Engineer: What surface of the target does the binder cover?

Analyst: Mostly a face of beta strands, mixing hydrophobic and charged side chains, with loops and a helix at its edge. The target is a translation elongation factor IF5A C-terminal domain-containing protein from Pseudogymnoascus. All structures and binding outcomes here are computed, not measured.

Engineer: The target sequence is MEASELKKGHYVLMNGRPYEVVEVSPQHGSVDLVFIDLFTGSPLKYQASSGDYFNLTDVVKKDYSFSYIQDDLLHLVGSDGTENNNLKVPEGELGQKIREYEEAGTDILITVLSAVGTSMEAPVHVRQA

The starting binder, an 80-residue minibinder and our first parent sequence, is MSEALEYYVGLFEEYLENNPKVKEAYDAMPGYKREGMHQHYMSEIEELLEAGDEAGALAVLEKYFAWLEDEKEDYEAEQQ

Here is the predicted structure of the unmutated complex.
Amino acid sequence: MEASELKKGHYVLMNGRPYEVVEVSPQHGSVDLVFIDLFTGSPLKYQASSGDYFNLTDVVKKDYSFSYIQDDLLHLVGSDGTENNNLKVPEGELGQKIREYEEAGTDILITVLSAVGTSMEAPVHVRQA
Amino acid sequence: MSEALEYYVGLFEEYLENNPKVKEAYDAMPGYKREGMHQHYMSEIEELLEAGDEAGALAVLEKYFAWLEDEKEDYEAEQQ
């Protein structure tokens, strides 16, 4: 997809990493873009020529029931019975909430995001069930 | 964090408290997006404050608020 066609909410792969387009500012002959890395949360400002080409991807969101934390790993079970025990407790507010909810003994749902065309996945949202 | 930057963080927090629909959309964002955009706008504000450009810093905060309002509208549209 050309830079001139990019919209807020598109997902792109750059150097094997997925980003969300979060700002698009058209200019004369160029486009000012802000990307957020889906896994680090790092913002990236980028000025593209209008004809520069980007590889679009898609994302898949899946809700898991939280079981427990062991060795800083989340132990998750999907509604289909699929186990996912390979994700670290995230840093920052999300991880803090997960630990707080675990200590409170509430039922916890965790949304895991994965980018199509990669093996990358991460927790992105938590709520009490 | 400088006292000037803390004042802008306070204005942001007050904006969310005074705009419950915006806050709902903000809290519903994926963590990477919420944290990344906060870092993006607050870093720009900090740079402008360090350069003594208070008018520029305020303009960036207003852009952040406008971005949040756009996100709220998208969120509300998805709720059907």
């Amino acid at each position: 997809m050309e830079a001139s066609e990019l919209k807020k909410g598109h997902y792109v792969l750059m150097n094997g990493r997925p980003y969300e387009v979060v700002e698009v500012s058209p200019q004369h002959g160029s486009v000012d873009l802000v990307f957020i890395d889906l896994f680090t949360g790092s913002p990236l400002k980028y000025q593209a020529s209008s004809g520069d080409y980007f590889n679009l991807t898609d994302v898949v969101k899946k809700d898991y029931s939280f079981s427990y934390i062991q060795d800083d790993l989340l132990h998750l079970v999907g509604s289909d019975g699929t186990e996912n025990n390979n994700l670290k407790v995230p840093e920052g507010e999300l991880g803090q909430k997960i630990r707080e909810y675990e200590e409170a003994g509430t039922d916890i749902l965790i949304t895991v995001l994965s980018a199509v065309g990669t093996s990358m996945e991460a927790p992105v949202h938590v709520r009490q069930a | 964090m400088s006292e000037a930057l803390e004042y802008y963080v306070g204005l942001f927090e007050e904006y969310l408290e005074n705009n419950p629909k915006v806050k709902e959309a903000y809290d519903a964002m994926p963590g990477y997006k919420r944290e990344g955009m906060h870092q993006h706008y607050m870093s720009e504000i900090e740079e402008l404050l360090e350069a003594g450009d208070e008018a520029g810093a305020l303009a960036v905060l207003e852009k952040y608020f406008a971005w949040l309002e756009d996100e709220k509208e998208d969120y509300e549209a998805e709720q059907q």

The first step edits binder lysine 33 to valine and tyrosine 41 to arginine. Lys33 lies against target Val22 and salt-bridges Glu20; Tyr41 hydrogen-bonds to target Glu23. True or false: predicted binding weakens.

Analyst: True. Arg41 forms a salt bridge with Glu23, but Val33 only grazes Glu20, and binder Glu44 loses its bridge to target Lys45. The losses probably outweigh the gains.

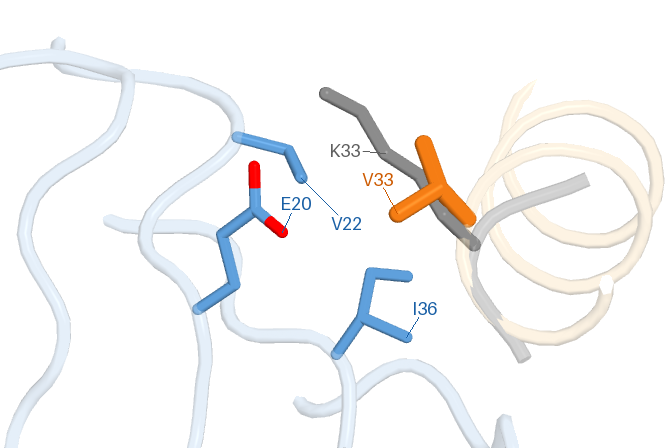
Lysine 33 to valine near target Glu20, Val22 and Ile36, with the old side chain gray, the new one orange and target residues blue. These views use one predicted model apiece and draw its polar contacts as dashes; the text goes by what most predictions agree on, which may be fewer bonds.

Engineer: Are methionine 1 to glutamine, away from the interface, and lysine 33 to glutamate, beside target Glu20, expected to increase affinity?

Analyst: No, a decrease is expected. Gln1 makes no lasting contact, while Glu33 faces Glu20 with the same charge, suggesting repulsion.

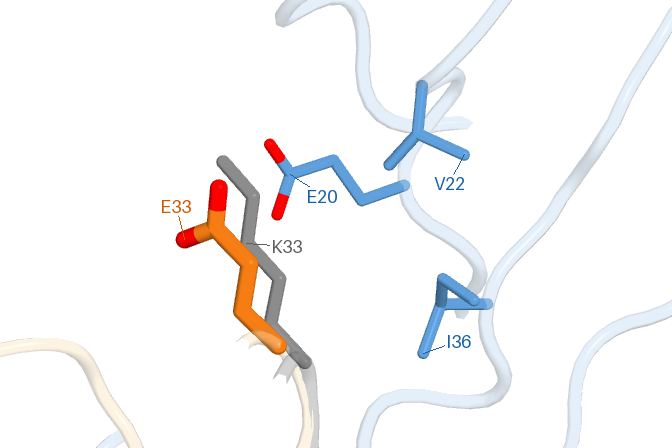
Lysine 33 to glutamate near target Glu20, Val22 and Ile36.

Engineer: Loop residue Pro30 rests on target Val124, while His38 has no stable partner. How would proline 30 to aspartate with histidine 38 to arginine fare?

Analyst: Better, by prediction, so both enter the parent sequence. Asp30 keeps Val124 and adds a salt bridge to target Lys61. That plausibly helps, though Arg38, still without a partner, may contribute.

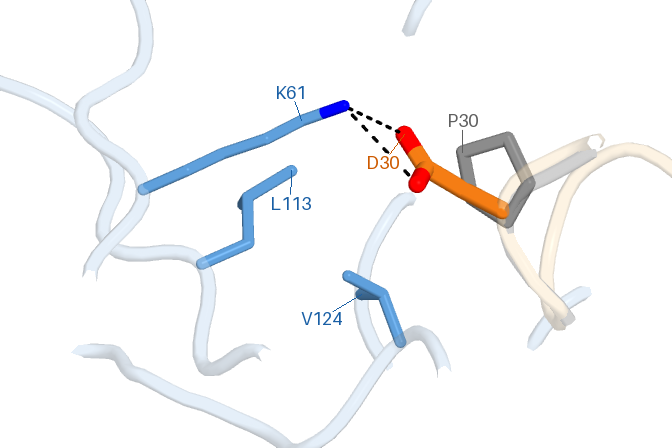
Proline 30 to aspartate near target Lys61, Leu113 and Val124.

Engineer: Glu6 is off the interface, and Gln39 leans on target Pro43. Would glutamate 6 to alanine with glutamine 39 to lysine leave binding unaffected?

Analyst: No, predicted binding rises, and both are carried forward. Lys39 still leans on Pro43 and Ala6 finds no partner, so contacts don't explain the gain.

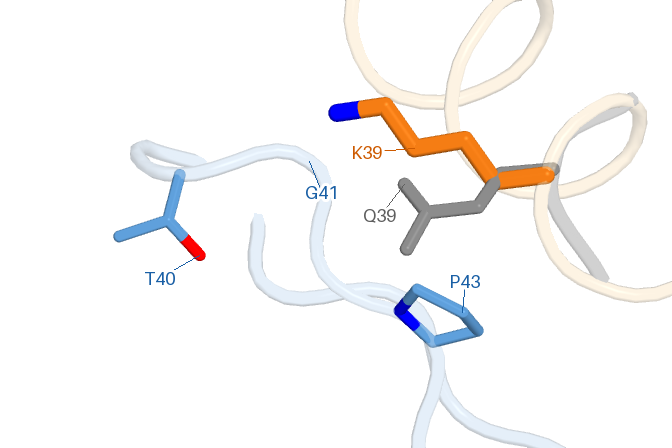
Glutamine 39 to lysine near target Thr40, Gly41 and Pro43.

Engineer: Arg34 now salt-bridges target Glu93, and Tyr41 hydrogen-bonds to target Glu23. True or false: arginine 34 to phenylalanine with tyrosine 41 to phenylalanine weakens binding.

Analyst: True in the model. Each ring touches its glutamate but offers neither charge nor hydroxyl, probably a poor match for a carboxylate.

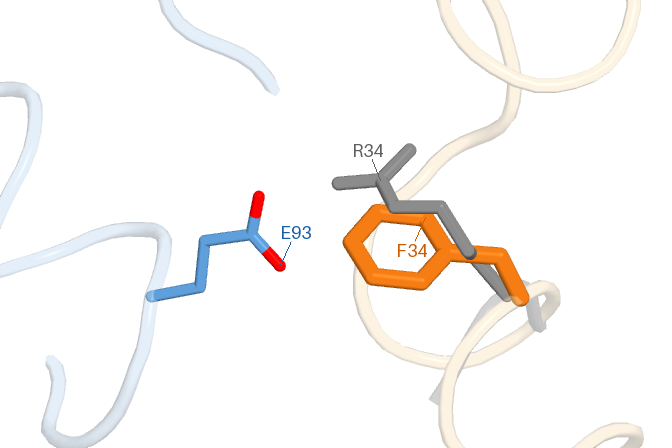
Arginine 34 to phenylalanine near target Glu93.

Engineer: Gly36, in the binder's third helix, brushes target Ile36, Gly41 and Pro43. Glu71, in the fourth, salt-bridges target Lys8. Should glycine 36 to aspartate with glutamate 71 to arginine increase affinity?

Analyst: No, a large decrease is expected, with no reliable placement of the binder. Aspartate may crowd the target, or arginine may repel Lys8.

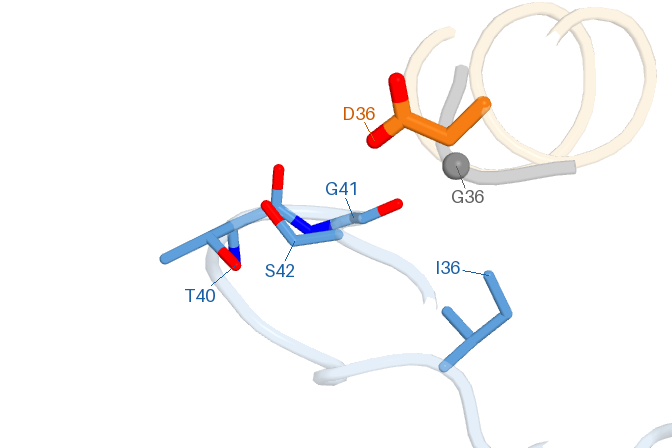
Glycine 36 to aspartate near target Ile36, Thr40, Gly41 and Ser42.

Engineer: How would lysine 33 to phenylalanine fare alone, at the contact with target Glu20 and Val22?

Analyst: Far worse than the parent sequence, by prediction. The ring touches both, but the salt bridge is gone and neighboring contacts rearrange. Packing alone seems insufficient.

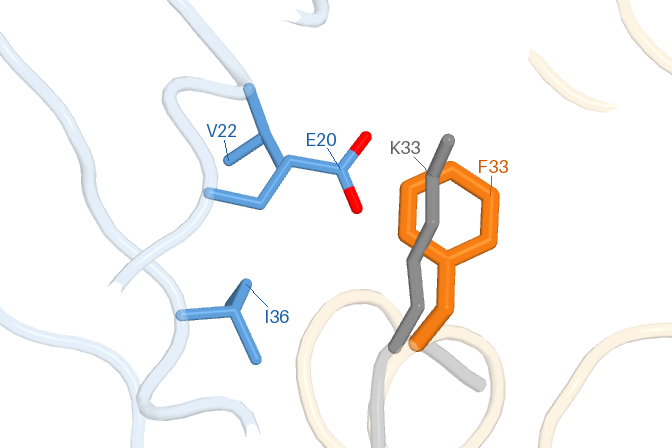
Lysine 33 to phenylalanine near target Glu20, Val22 and Ile36.

Engineer: Would lysine 33 to tryptophan, at that same contact, leave binding unaffected?

Analyst: No, predicted binding drops sharply, and the binder's position becomes uncertain. Tryptophan lacks the charge, and its bulk may also interfere.

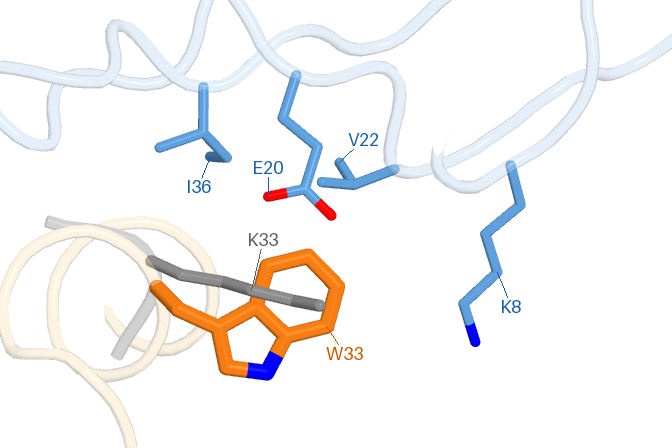
Lysine 33 to tryptophan near target Lys8, Glu20, Val22 and Ile36.

Engineer: Tyr32 hydrogen-bonds to target Glu20 and nestles against Ile36, Leu38 and Val124; binder Gly36 skims the surface nearby. True or false: tyrosine 32 to arginine with glycine 36 to alanine weakens binding.

Analyst: True, it is predicted to be much weaker, with no trustworthy arrangement. Arginine may suit that hydrophobic patch poorly, or even alanine's methyl may be too large.

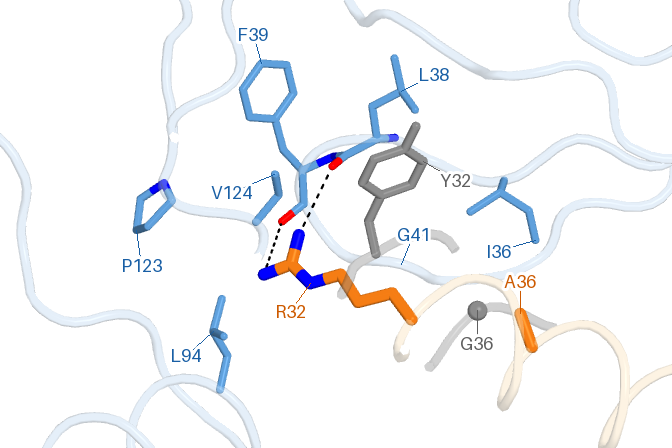
Tyrosine 32 to arginine and glycine 36 to alanine near target Ile36, Leu38, Gly41 and Val124.

Engineer: Asp27 grazes target His125, and Gly36 lies near target Gly41 and Pro43. Are aspartate 27 to phenylalanine and glycine 36 to glutamate expected to raise affinity?

Analyst: No, a steep fall is expected, and the binder finds no dependable position. Crowding at binder position 36 would fit, but Phe27 could also be responsible.

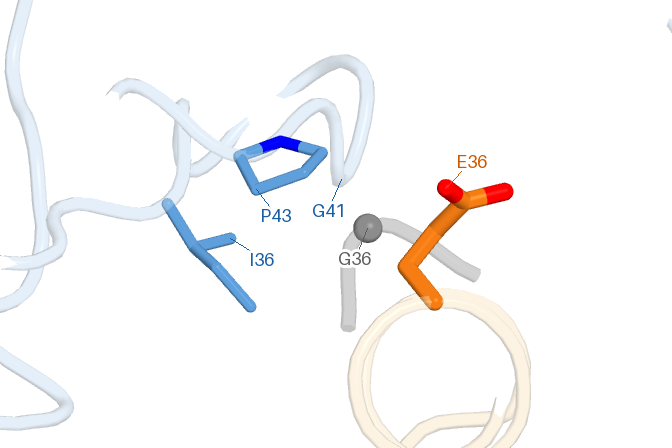
Glycine 36 to glutamate near target Ile36, Gly41 and Pro43.

Engineer: How would tyrosine 32 to leucine with glutamate 71 to proline fare? They replace the ring bonded to target Glu20 and the partner of target Lys8.

Analyst: Likely far worse. The binder shifts, Leu32 meets target Phe39, Thr40 and Gly41 instead, and Pro71 loses Lys8. Leucine cannot make tyrosine's hydrogen bond, and proline may disrupt its helix.

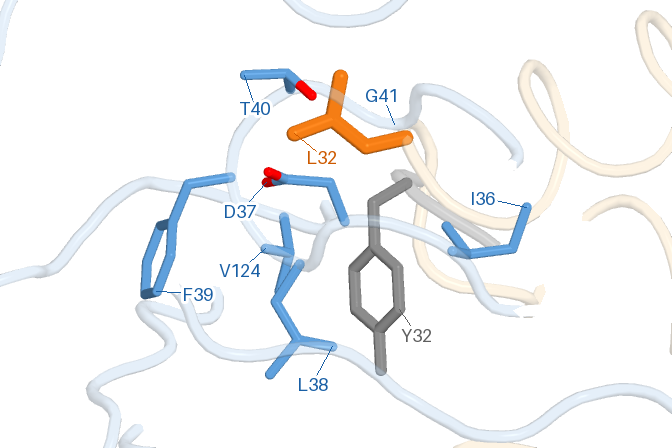
Tyrosine 32 to leucine near target Ile36, Leu38, Phe39, Thr40 and Gly41.

Engineer: Would lysine 33 to alanine, at the bridge to target Glu20, with glycine 36 to aspartate, near target Gly41, leave binding unaffected?

Analyst: No, modelled binding falls greatly, and no convincing complex emerges. The missing charge, the added bulk or both could explain it.

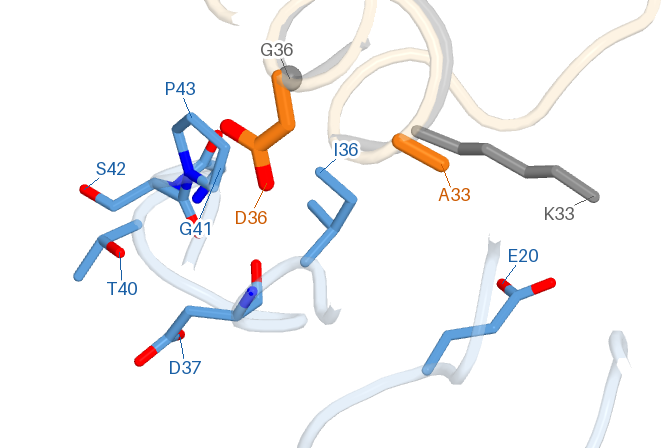
Lysine 33 to alanine and glycine 36 to aspartate, laid onto the parent sequence's pose near target Glu20, Ile36, Gly41 and Pro43.

Engineer: True or false: lysine 33 to glutamate, now alone, at the contact with target Glu20 and Val22, weakens binding.

Analyst: True, and the predicted loss is large. Like charges replace the salt bridge, so this edit is enough by itself, probably through lost attraction and added repulsion.

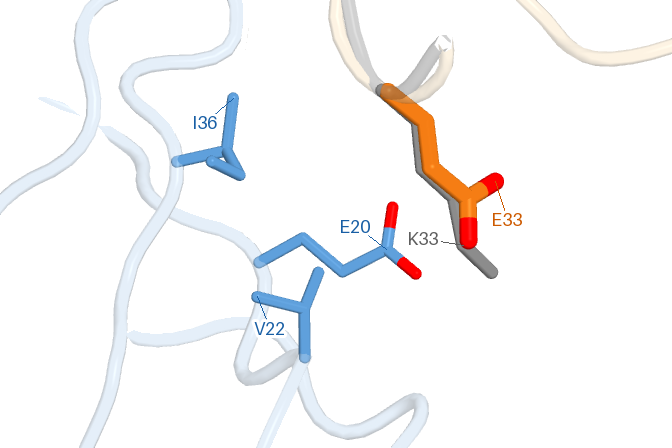
Lysine 33 to glutamate near target Glu20, Val22 and Ile36.

Engineer: Glu35 sits near the like-charged target Glu93, and Lys39 touches target Pro43. Should glutamate 35 to alanine with lysine 39 to glutamine increase affinity?

Analyst: No, a large decrease is expected, and the placement is unreliable. Removing an apparent repulsion while restoring the original glutamine looks harmless, so the contacts leave this unexplained.

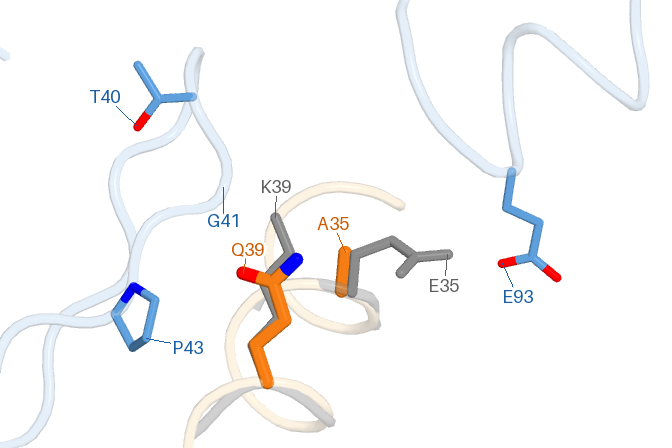
Glutamate 35 to alanine and lysine 39 to glutamine, laid onto the parent sequence's pose near target Pro43 and Glu93.

Engineer: Gly31 makes a backbone hydrogen bond with target Val124. How would glycine 31 to asparagine fare?

Analyst: Likely better, and it joins the parent sequence. Asn31 keeps that bond and reaches target Leu94. The added packing apparently outweighs binder Arg34 losing its bridge to target Glu93.

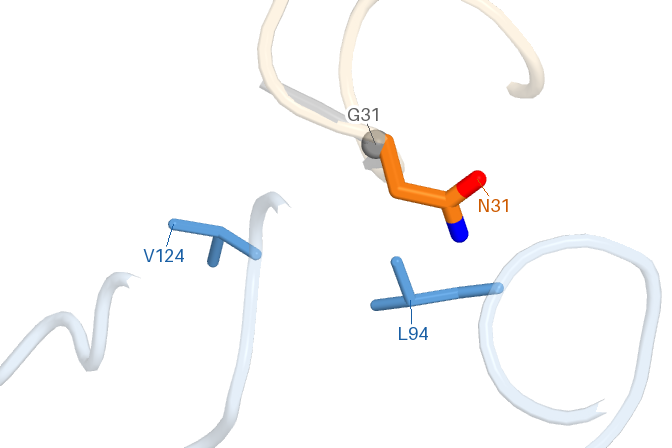
Glycine 31 to asparagine near target Leu94 and Val124.

Engineer: Asp30 pairs with target Lys61, Tyr32 bonds to target Glu20, and both touch Val124. Would aspartate 30 to glycine with tyrosine 32 to arginine leave binding unaffected?

Analyst: No, predicted binding drops sharply. Gly30 loses Lys61 and hardly reaches Val124. Arg32 leaves the hydrophobic patch for target Phe39, Thr40 and Gly41, hydrogen-bonding to the Phe39 backbone. Either loss could matter.

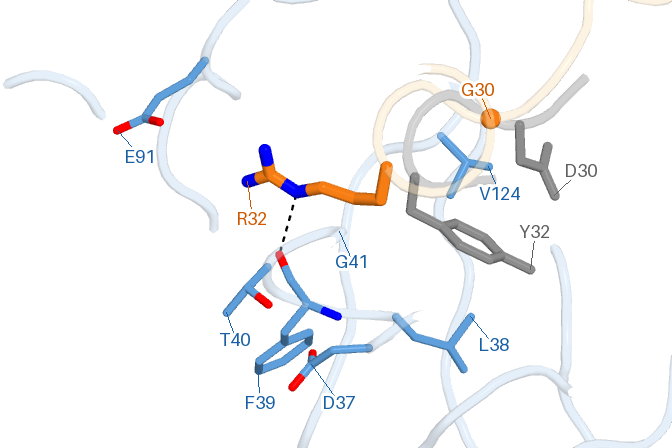
Aspartate 30 to glycine and tyrosine 32 to arginine near target Phe39, Thr40, Gly41 and Val124.

Engineer: Which design is best overall?

Analyst: The one carrying Ala6, Asp30, Asn31, Arg38 and Lys39. It is predicted to bind far better than the start, with a confidently modelled interface: MSEALAYYVGLFEEYLENNPKVKEAYDAMDNYKREGMRKHYMSEIEELLEAGDEAGALAVLEKYFAWLEDEKEDYEAEQQ

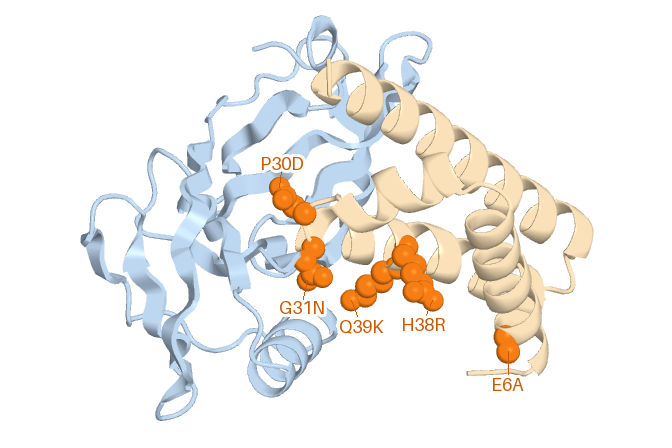
The final complex, with the target pale blue, the binder pale orange and side chains that differ from the start as orange spheres.

Engineer: What does this target want from a binder?

Analyst: The predictions favor an interface centered on the binder's third helix. The clearest preference is lysine at 33, pairing with target Glu20 while lying against Val22. Asparagine at 31 helps on its own, reaching target Leu94. Evidence from paired edits supports aspartate at 30 for target Lys61, tyrosine at 32 for Glu20 and the hydrophobic patch, glycine at 36, lysine at 39 over Pro43, tyrosine at 41 for Glu23, and glutamate at 71 for Lys8. Binder Met37, His40, Glu44 and Trp67 also make contacts but are never varied.

The predictions argue against acidic or aromatic residues at binder position 33, against replacing Tyr32, and against adding a side chain at 36, although those last two changes never appear alone.